The target is a MafI family immunity protein from Alteromonadales. The site is mostly helical, with charged, polar and hydrophobic side chains drawn from the N-terminal stretch and from a later segment that runs into a loop.

Target sequence: MSTTEKWKLISEELLAAYKLLPSDIKESDFGYSKEDFLHYLSVNELRLAMEELDGVMENNISPGVLFWEHMINAANLMNRPEHATKYERFKIAT

The binder is a nanobody, starting from this sequence: EVQLVESGGGVVQPGGSLRLSCAASGSGFSILFMYWYRQAAGIERELIATIFFNGDTDYVDSVKGRFTISRDNSENTMYLQMNSLRAEDTGLYYCAAYTLRGNEVDLYWGQGTLVTVSS

Here is the predicted structure of the unmutated complex.
């Protein structure tokens, strides 16, 4: 798989997760936001985009199993097993 | 709505050059990133080049060094400069863009422009 194809797949997993966010999100204590997620994604900062998206949910109930499945897929494509393990725990707690 | 319109396709001899354009129109949107794809007869649509909002670019190996993607922010237009064209570059070339309107992200495709490389 080429680097370009890998980045496209990661971006699409993160966007699929983003689209599952509820419209009424309680604000993050640390300033994570939908706007910053979209910005990081737009400038190819895929790790920061992924971390921003999980941070957006810190004060909210789980958006559902499918959200965490997309996050796990993105983490695995980025070869970030610690992130994937964290997201598996969140999926199970859903 | 956002509309993407490709232009610049045509017939060219091997070794020749073409410049494709993709003009985005509409109101109230920004562009997250844009792509060029191509599709040859009997083959799945292939991603060939990406340009991000910050101007970073990436290419698949088969076009690297021959094709250059660029963007004119003042005209909301993306370009693909294709040099050293080969018969295997023949196909329908599409642009695509992920757009942002408020917090809504959407994917738009152009209609495609035909490139034929033949002797």
């Amino acid at each position: 798989m080429s680097t370009t194809e890998k980045w496209k797949l990661i971006s699409e997993e993160l966007l699929a997760a983003y689209k599952l966010l509820p419209s009424d999100i309680k604000e993050s204590d640390f300033g994570y936001s939908k706007e910053d997620f979209l910005h990081y994604l737009s400038v190819n900062e895929l790790r920061l985009a992924m971390e921003e998206l999980d941070g957006v949910m810190e004060n909210n109930i789980s958006p559902g199993v499918l959200f965490w499945e997309h996050m796990i897929n993105a983490a695995n494509l980025m070869n970030r097993p610690e992130h994937a393990t964290k997201y598996e725990r969140f999926k199970i707690a859903t | 709505e956002v509309q993407l319109v490709e232009s610049g396709g045509g017939v060219v001899q091997p070794g020749g050059s073409l410049r494709l354009s993709c003009a985005a129109s509409g109101s109230g949107f920004s562009i997250l990133f844009m792509y060029w794809y191509r599709q040859a007869a009997g083959i799945e649509r292939e991603l060939i080049a990406t340009i991000f909002f910050n101007g970073d670019t990436d290419y698949v190996d088969s076009v690297k060094g021959r094709f250059t993607i660029s963007r004119d922010n003042s005209e909301n237009t993306m370009y693909l400069q294709m040099n050293s064209l080969r018969a295997e570059d023949t196909g329908l070339y599409y642009c695509a863009a992920y757009t942002l309107r408020g917090n809504e992200v959407d994917l738009y495709w152009g209609q495609g422009t035909l490139v034929t490389v033949s002797s």

Numbering runs sequentially along each chain, with no antibody scheme. All structures and outcomes come from computationally predicting and comparing complexes, and none is measured. Each variant is built on and compared with the template, the best design so far.

## Variant 1: Val105

Val105 to Phe changes a CDR3 residue that rests on target Leu15 and makes a backbone hydrogen bond to Lys19. Predicted binding is about the same, and the template stays. The ring covers target Leu15, Tyr18 and Lys19, but the hydrogen bond disappears, so gain and loss may cancel.

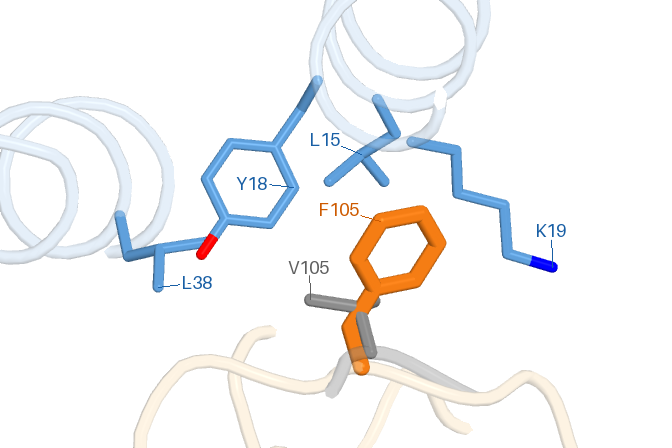
Val105 to Phe, with the old side chain gray, the new one orange, and target Leu15, Tyr18, Lys19 and Leu38 blue. Here and below, any dashes link polar atoms that lie close in one sampled model; the discussion ignores those that don't recur across predictions.

## Variant 2: Tyr98

Tyr98 to Leu replaces a CDR3 ring that hydrogen-bonds to target Glu12 and lies against Glu12 and Leu15. The variant is expected to be a far weaker binder and is dropped. No reliable pose emerges. Leucine lacks both the ring and a side-chain donor for the glutamate, which may explain the loss.

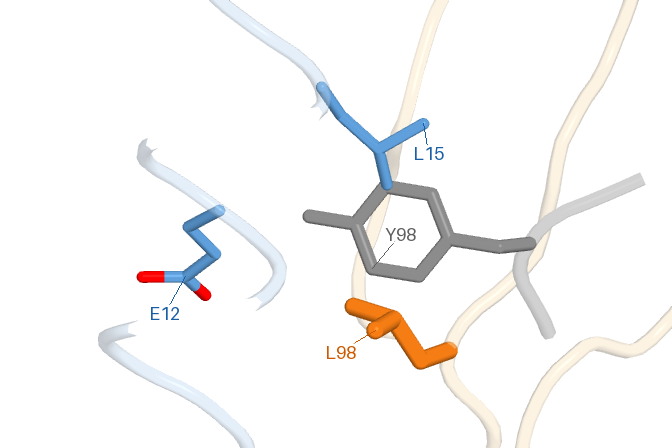
Tyr98 to Leu beside target Glu12 and Leu15.

## Variant 3: Phe52

In CDR2, Phe52 to Asn removes a ring touching target Trp7 and Asn44. A weaker binder is expected, so phenylalanine stays. The asparagine reaches only Trp7, and is probably too small to span this patch.

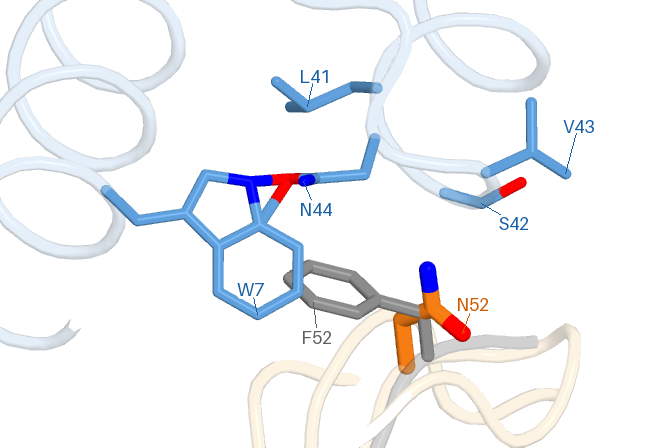
Phe52 to Asn near target Trp7, Ser42 and Asn44.

## Variant 4: Val105

Val105 to Ile enlarges the residue that contacts target Leu15 and bonds through its backbone to Lys19. This is expected to be a weaker binder and is set aside. Isoleucine touches target Leu15, Tyr18, Lys19 and Leu38 and loses the hydrogen bond. Phenylalanine loses it too, so the contacts leave the difference unexplained.

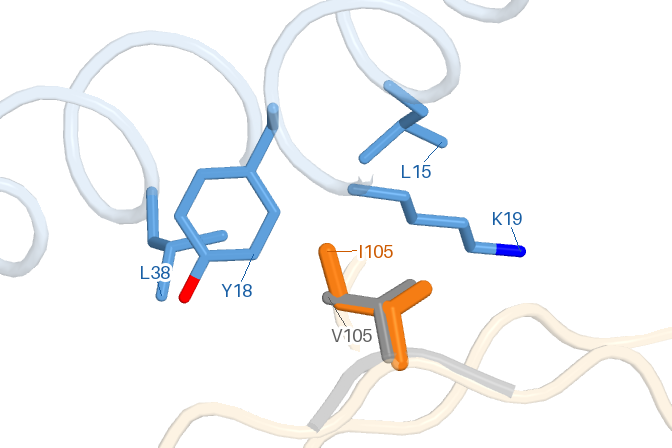
Val105 to Ile among target Leu15, Tyr18, Lys19 and Leu38.

## Variant 5: Leu32, Phe33, Asp58

Leu32 to His and Phe33 to Arg alter CDR1 contacts with target Ser42 and Leu41, respectively. Asp58 to Tyr replaces a CDR2 residue that hydrogen-bonds to target Thr4 and touches Trp7. The expectation is a much weaker binder, and none is kept. The complex cannot be placed with confidence. Lost hydrophobic contact and lost hydrogen bonds could both contribute.

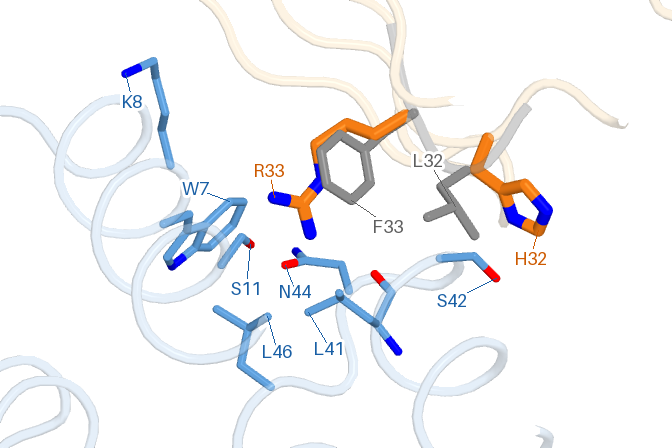
Phe33 to Arg and Leu32 to His, laid onto the template's pose near target Trp7, Ser11, Leu41 and Ser42.

## Variant 6: Leu32, Tyr59, Tyr98

The swaps are Leu32 to Tyr, Tyr59 to Ser and Tyr98 to Lys. The old residues respectively touch target Ser42, graze Thr4, and engage Glu12 and Leu15. Expected to be a far weaker binder, the variant is discarded. Its pose is uncertain, and no single swap can be blamed.

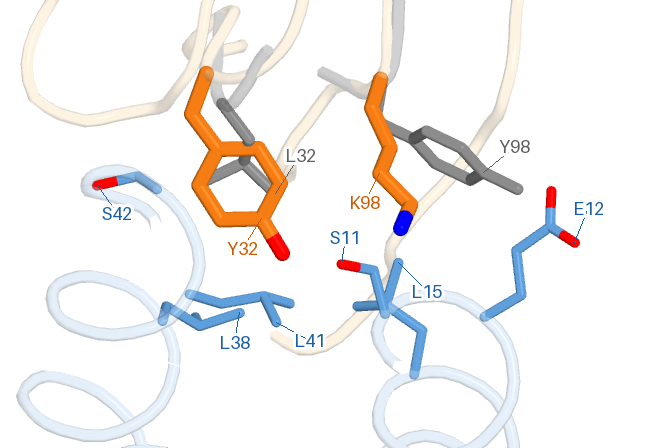
Tyr98 to Lys and Leu32 to Tyr, laid onto the template's pose near target Glu12, Leu15, Leu38 and Ser42.

## Variant 7: Asn103

Asn103 to Leu changes a CDR3 residue whose backbone hydrogen-bonds to target Tyr18. The variant is expected to be a stronger binder and becomes the template. Leucine keeps that bond and adds contact with target Lys34 and Glu35, plausibly along the nonpolar stems of their charged side chains.

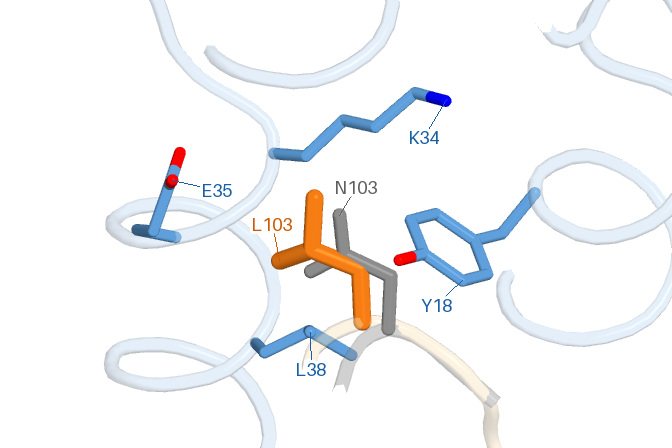
Asn103 to Leu with target Tyr18, Lys34, Glu35 and Leu38.

## Variant 8: Phe52

Phe52 to Tyr adds a hydroxyl to the ring lying against target Trp7, Ser42 and Asn44. A stronger binder is expected, and Tyr52 carries forward. The ring stays on Ser42 and Asn44 while easing off Trp7. A polar-tipped aromatic may suit these polar neighbors better.

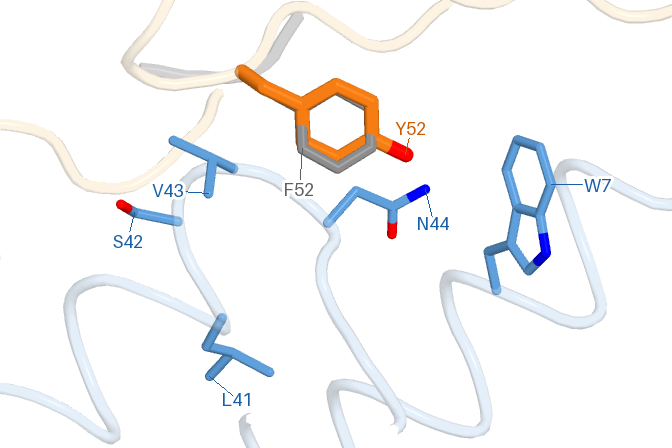
Phe52 to Tyr near target Trp7, Ser42 and Asn44.

## Variant 9: Thr57

Thr57 to Ser trims a CDR2 residue with no lasting target contact. Expected binding holds level, and the template is unchanged. Serine also stays clear of the target, so the methyl group probably matters little.

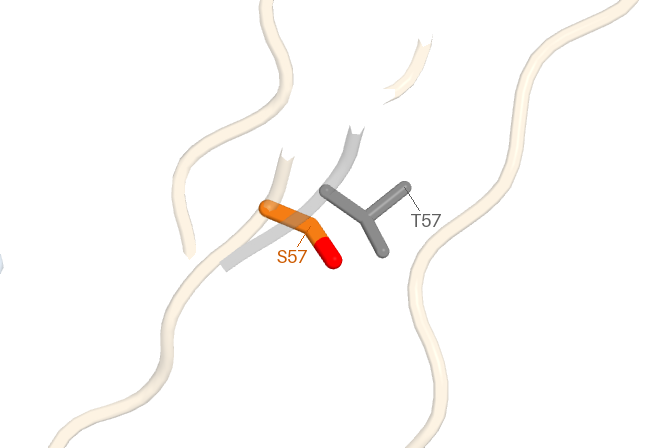
Thr57 to Ser, with no target residue near enough to draw.

## Variant 10: Tyr52, Phe53, Tyr59

Tyr52 to Arg, Phe53 to Met and Tyr59 to Gln all fall in CDR2. Tyr52 touches target Ser42 and Asn44, Phe53 lies on target Ser42 with a hydrogen bond between their backbones, and Tyr59's backbone bonds to target Thr4. The combination is expected to be a weaker binder and is dropped. Arg52 hydrogen-bonds to target Ser11 and Asn44, and Gln59 keeps its bond, but Met53 loses the backbone pairing. That loss may contribute, though the swaps are not separated.

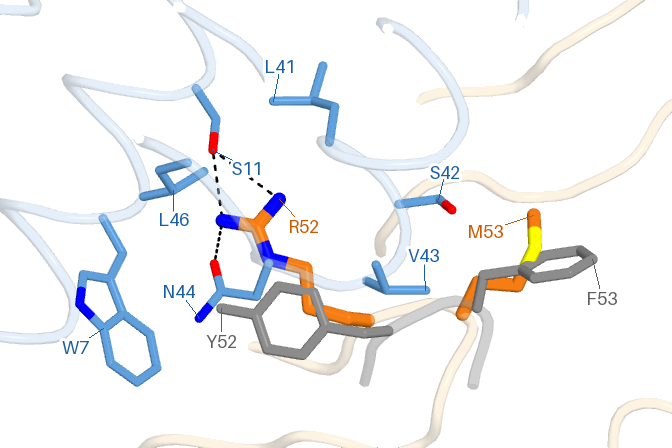
Tyr52 to Arg and Phe53 to Met near target Ser11, Ser42 and Asn44.

## Variant 11: Leu32

Leu32 to Val shortens a side chain resting on target Ser42. The result is expected to be a far weaker binder, so leucine remains. Valine still touches Ser42, while binder Phe33 shifts from target Ser42 toward Ser11 and Leu15. Branching near the backbone may reposition CDR1, but the contacts hardly explain so large a loss.

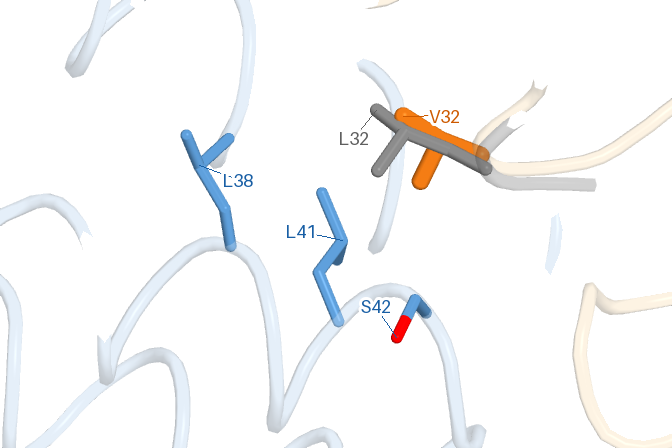
Leu32 to Val beside target Leu38, Leu41 and Ser42.

## Variant 12: Phe53

Phe53 to Ala strips the ring from a residue that touches target Ser42 and pairs with its backbone. Expected to be a stronger binder, this variant takes over as the template. Alanine preserves both interactions, and binder Tyr52 now reaches target Val43. The smaller side chain may let CDR2 settle closer.

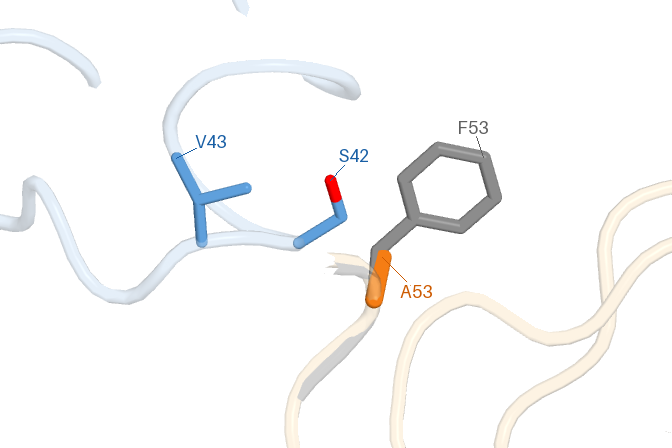
Phe53 to Ala beside target Ser42 and Val43.

## Variant 13: Leu100

Leu100 to Ile reshapes the CDR3 contact with target Leu38. Neither a stronger nor a weaker binder is expected, and leucine stays. Isoleucine meets the same residue, suggesting that either hydrophobic shape serves.

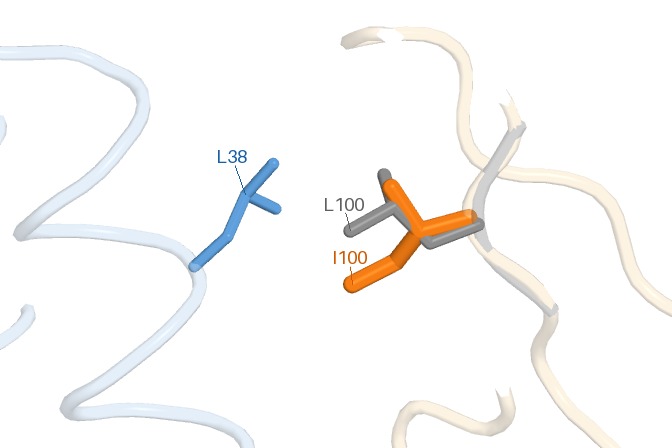
Leu100 to Ile beside target Leu38.

## Variant 14: Phe33, Thr57, Tyr98

Phe33 to Leu, Thr57 to Ser and Tyr98 to Trp come together. Phe33 lies on target Leu41 and Ser42, Thr57 has no regular partner, and Tyr98 bonds to target Glu12 and touches Leu15. The variant is expected to be a stronger binder, and all three swaps enter the template.

Trp98 keeps the hydrogen bond and covers both target Glu12 and Leu15, while Leu33 and Ser57 only brush the target. Binder Tyr35 gains a hydrogen bond to target Glu12. At target Thr4, binder Thr50 gains a bond as binder Asp58 loses one. A better fit around the glutamate is plausible, but the credit belongs to the set.

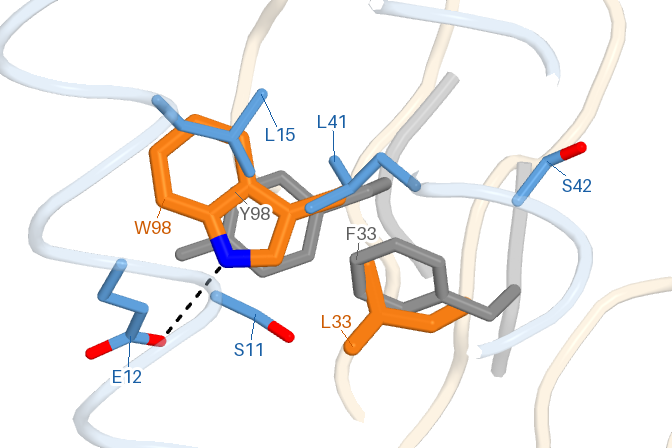
Tyr98 to Trp and Phe33 to Leu near target Ser11, Glu12, Leu15 and Leu41.

## Variant 15: Leu32, Asn54, Asp58

Here the swaps are Leu32 to Asp, Asn54 to Gln and Asp58 to Leu. Leu32 skims target Leu15, Leu38, Leu41 and Ser42, Asn54 bonds to the backbone of target Val43, and Asp58 contacts target Thr3, Thr4 and Trp7. A far weaker binder is expected, and the template stands. No dependable pose is found. Placing a charge among leucines is one possible cause.

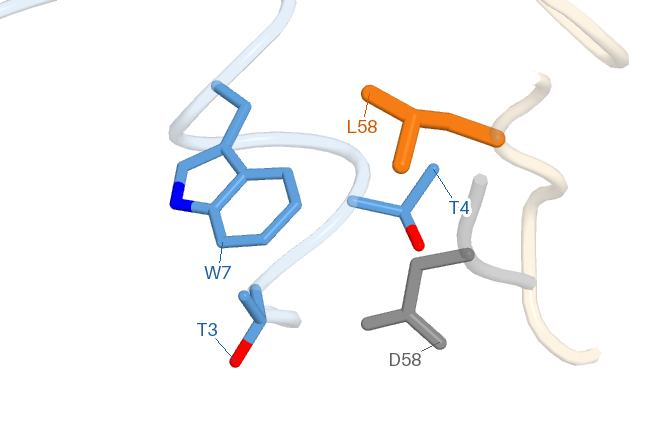
Asp58 to Leu near target Thr3, Thr4 and Trp7.

## Variant 16: Asp106

Asp106 to Ser removes a CDR3 charge that grazes target Lys19. The variant is expected to bind about equally well and is not adopted. Serine makes no persistent contact, suggesting that the acid contributes little.

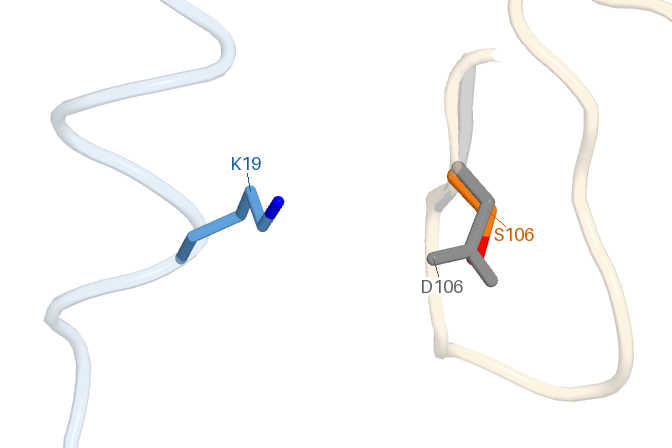
Asp106 to Ser near target Lys19.

## Variant 17: Trp98

Trp98 to Arg replaces the ring that hydrogen-bonds to target Glu12 and covers Glu12 and Leu15. The expected result is a weaker binder, so tryptophan stays. Arginine forms a salt bridge with Glu12 and still touches Leu15, while binder Val105 loses contact with target Lys19. Charge pairing apparently cannot replace a broad aromatic face.

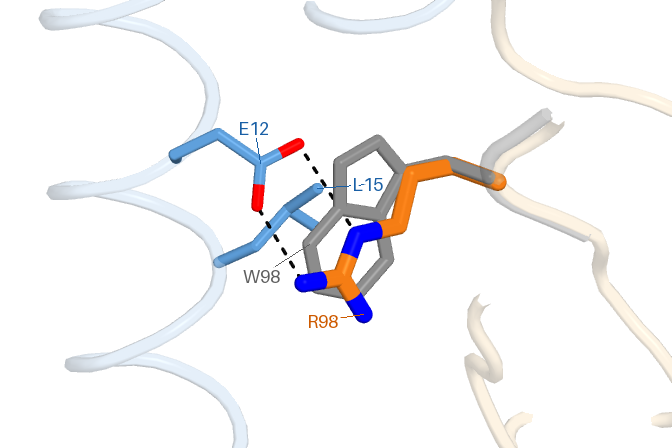
Trp98 to Arg beside target Glu12 and Leu15.

## Variant 18: Asp106

Asp106 to Glu lengthens the acid at the fringe of target Lys19. Predicted binding is essentially unchanged, and aspartate remains. Glutamate also only brushes the lysine, so the extra reach seems to add nothing.

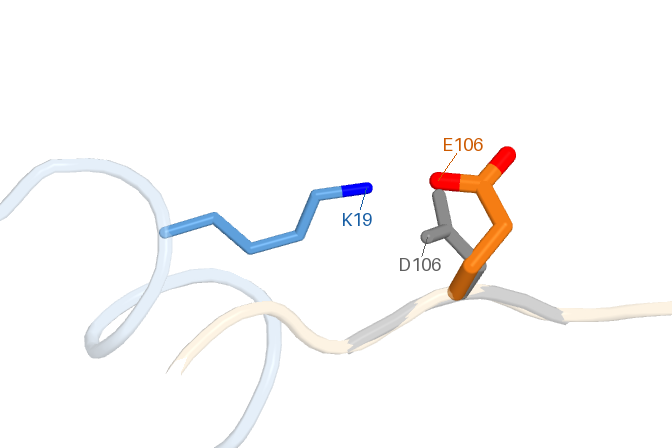
Asp106 to Glu near target Lys19.

## Variant 19: Leu33, Asp56, Trp98

Leu33 to Phe and Trp98 to Tyr restore earlier residues, alongside Asp56 to Ile. Leu33 grazes target Ser11 and Leu15, Trp98 engages target Glu12 and Leu15, and Asp56 touches target Asn44. This is expected to be a weaker binder and is not kept. Phe33 regains target Leu41 and Tyr98 holds the tryptophan's partners, but Ile56 loses contact, and binder Tyr35 and Thr50 lose their hydrogen bonds to the target. The reversions, the isoleucine or both could be responsible.

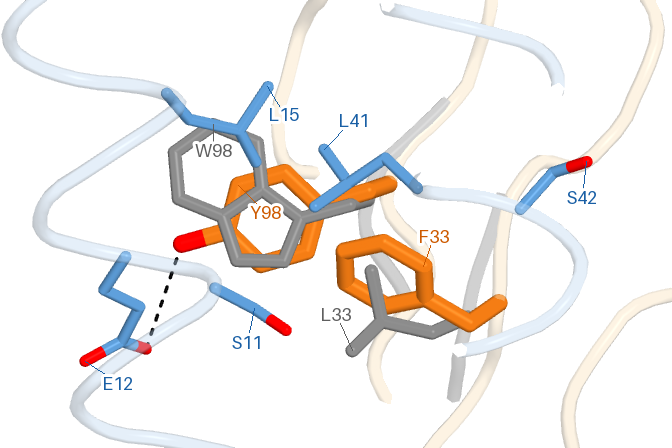
Trp98 to Tyr and Leu33 to Phe near target Ser11, Glu12, Leu15 and Leu41.

## Final design

Variant 14 is the best overall. It has a confidently predicted interface and is expected to be a far stronger binder than the start. It carries Phe33 to Leu, Phe52 to Tyr, Phe53 to Ala, Thr57 to Ser, Tyr98 to Trp and Asn103 to Leu.

Final sequence: EVQLVESGGGVVQPGGSLRLSCAASGSGFSILLMYWYRQAAGIERELIATIYANGDSDYVDSVKGRFTISRDNSENTMYLQMNSLRAEDTGLYYCAAWTLRGLEVDLYWGQGTLVTVSS

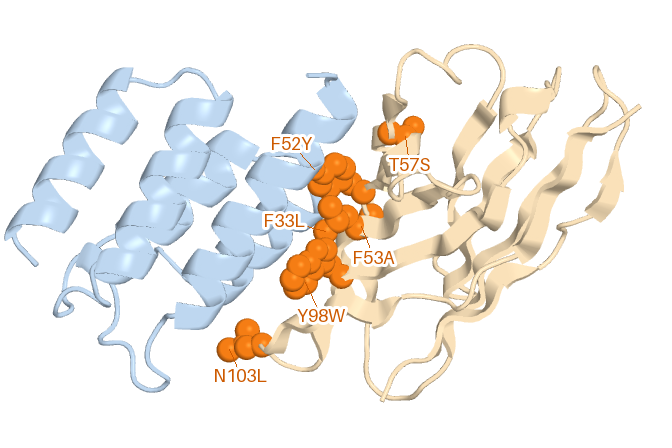
The whole final complex, with the target pale blue, the binder pale orange, and side chains that differ from the start as orange spheres.

In CDR3, the predictions favor an aromatic hydrogen-bond donor at position 98 over target Glu12 and Leu15, with binder Tyr35 also bonding to the glutamate. Aliphatic residues complete this side: leucine or isoleucine at 100 against target Leu38, leucine at 103 against target Lys34 and Glu35, and valine at 105, where phenylalanine is tolerated.

In CDR2, they favor tyrosine at 52, which in the final model hydrogen-bonds to target Ser11 and the Trp7 backbone, and a small residue at 53 that preserves backbone pairing with target Ser42. Binder Asn54 holds target Val43, while binder Thr50 and Asp58 hold target Thr4. Binder positions 57 and 106 appear permissive.

The predictions argue for keeping binder Leu32 and avoiding isoleucine at 105. They also disfavor giving up the rings at 52 and 98, even when the replacement offers a new hydrogen bond or salt bridge.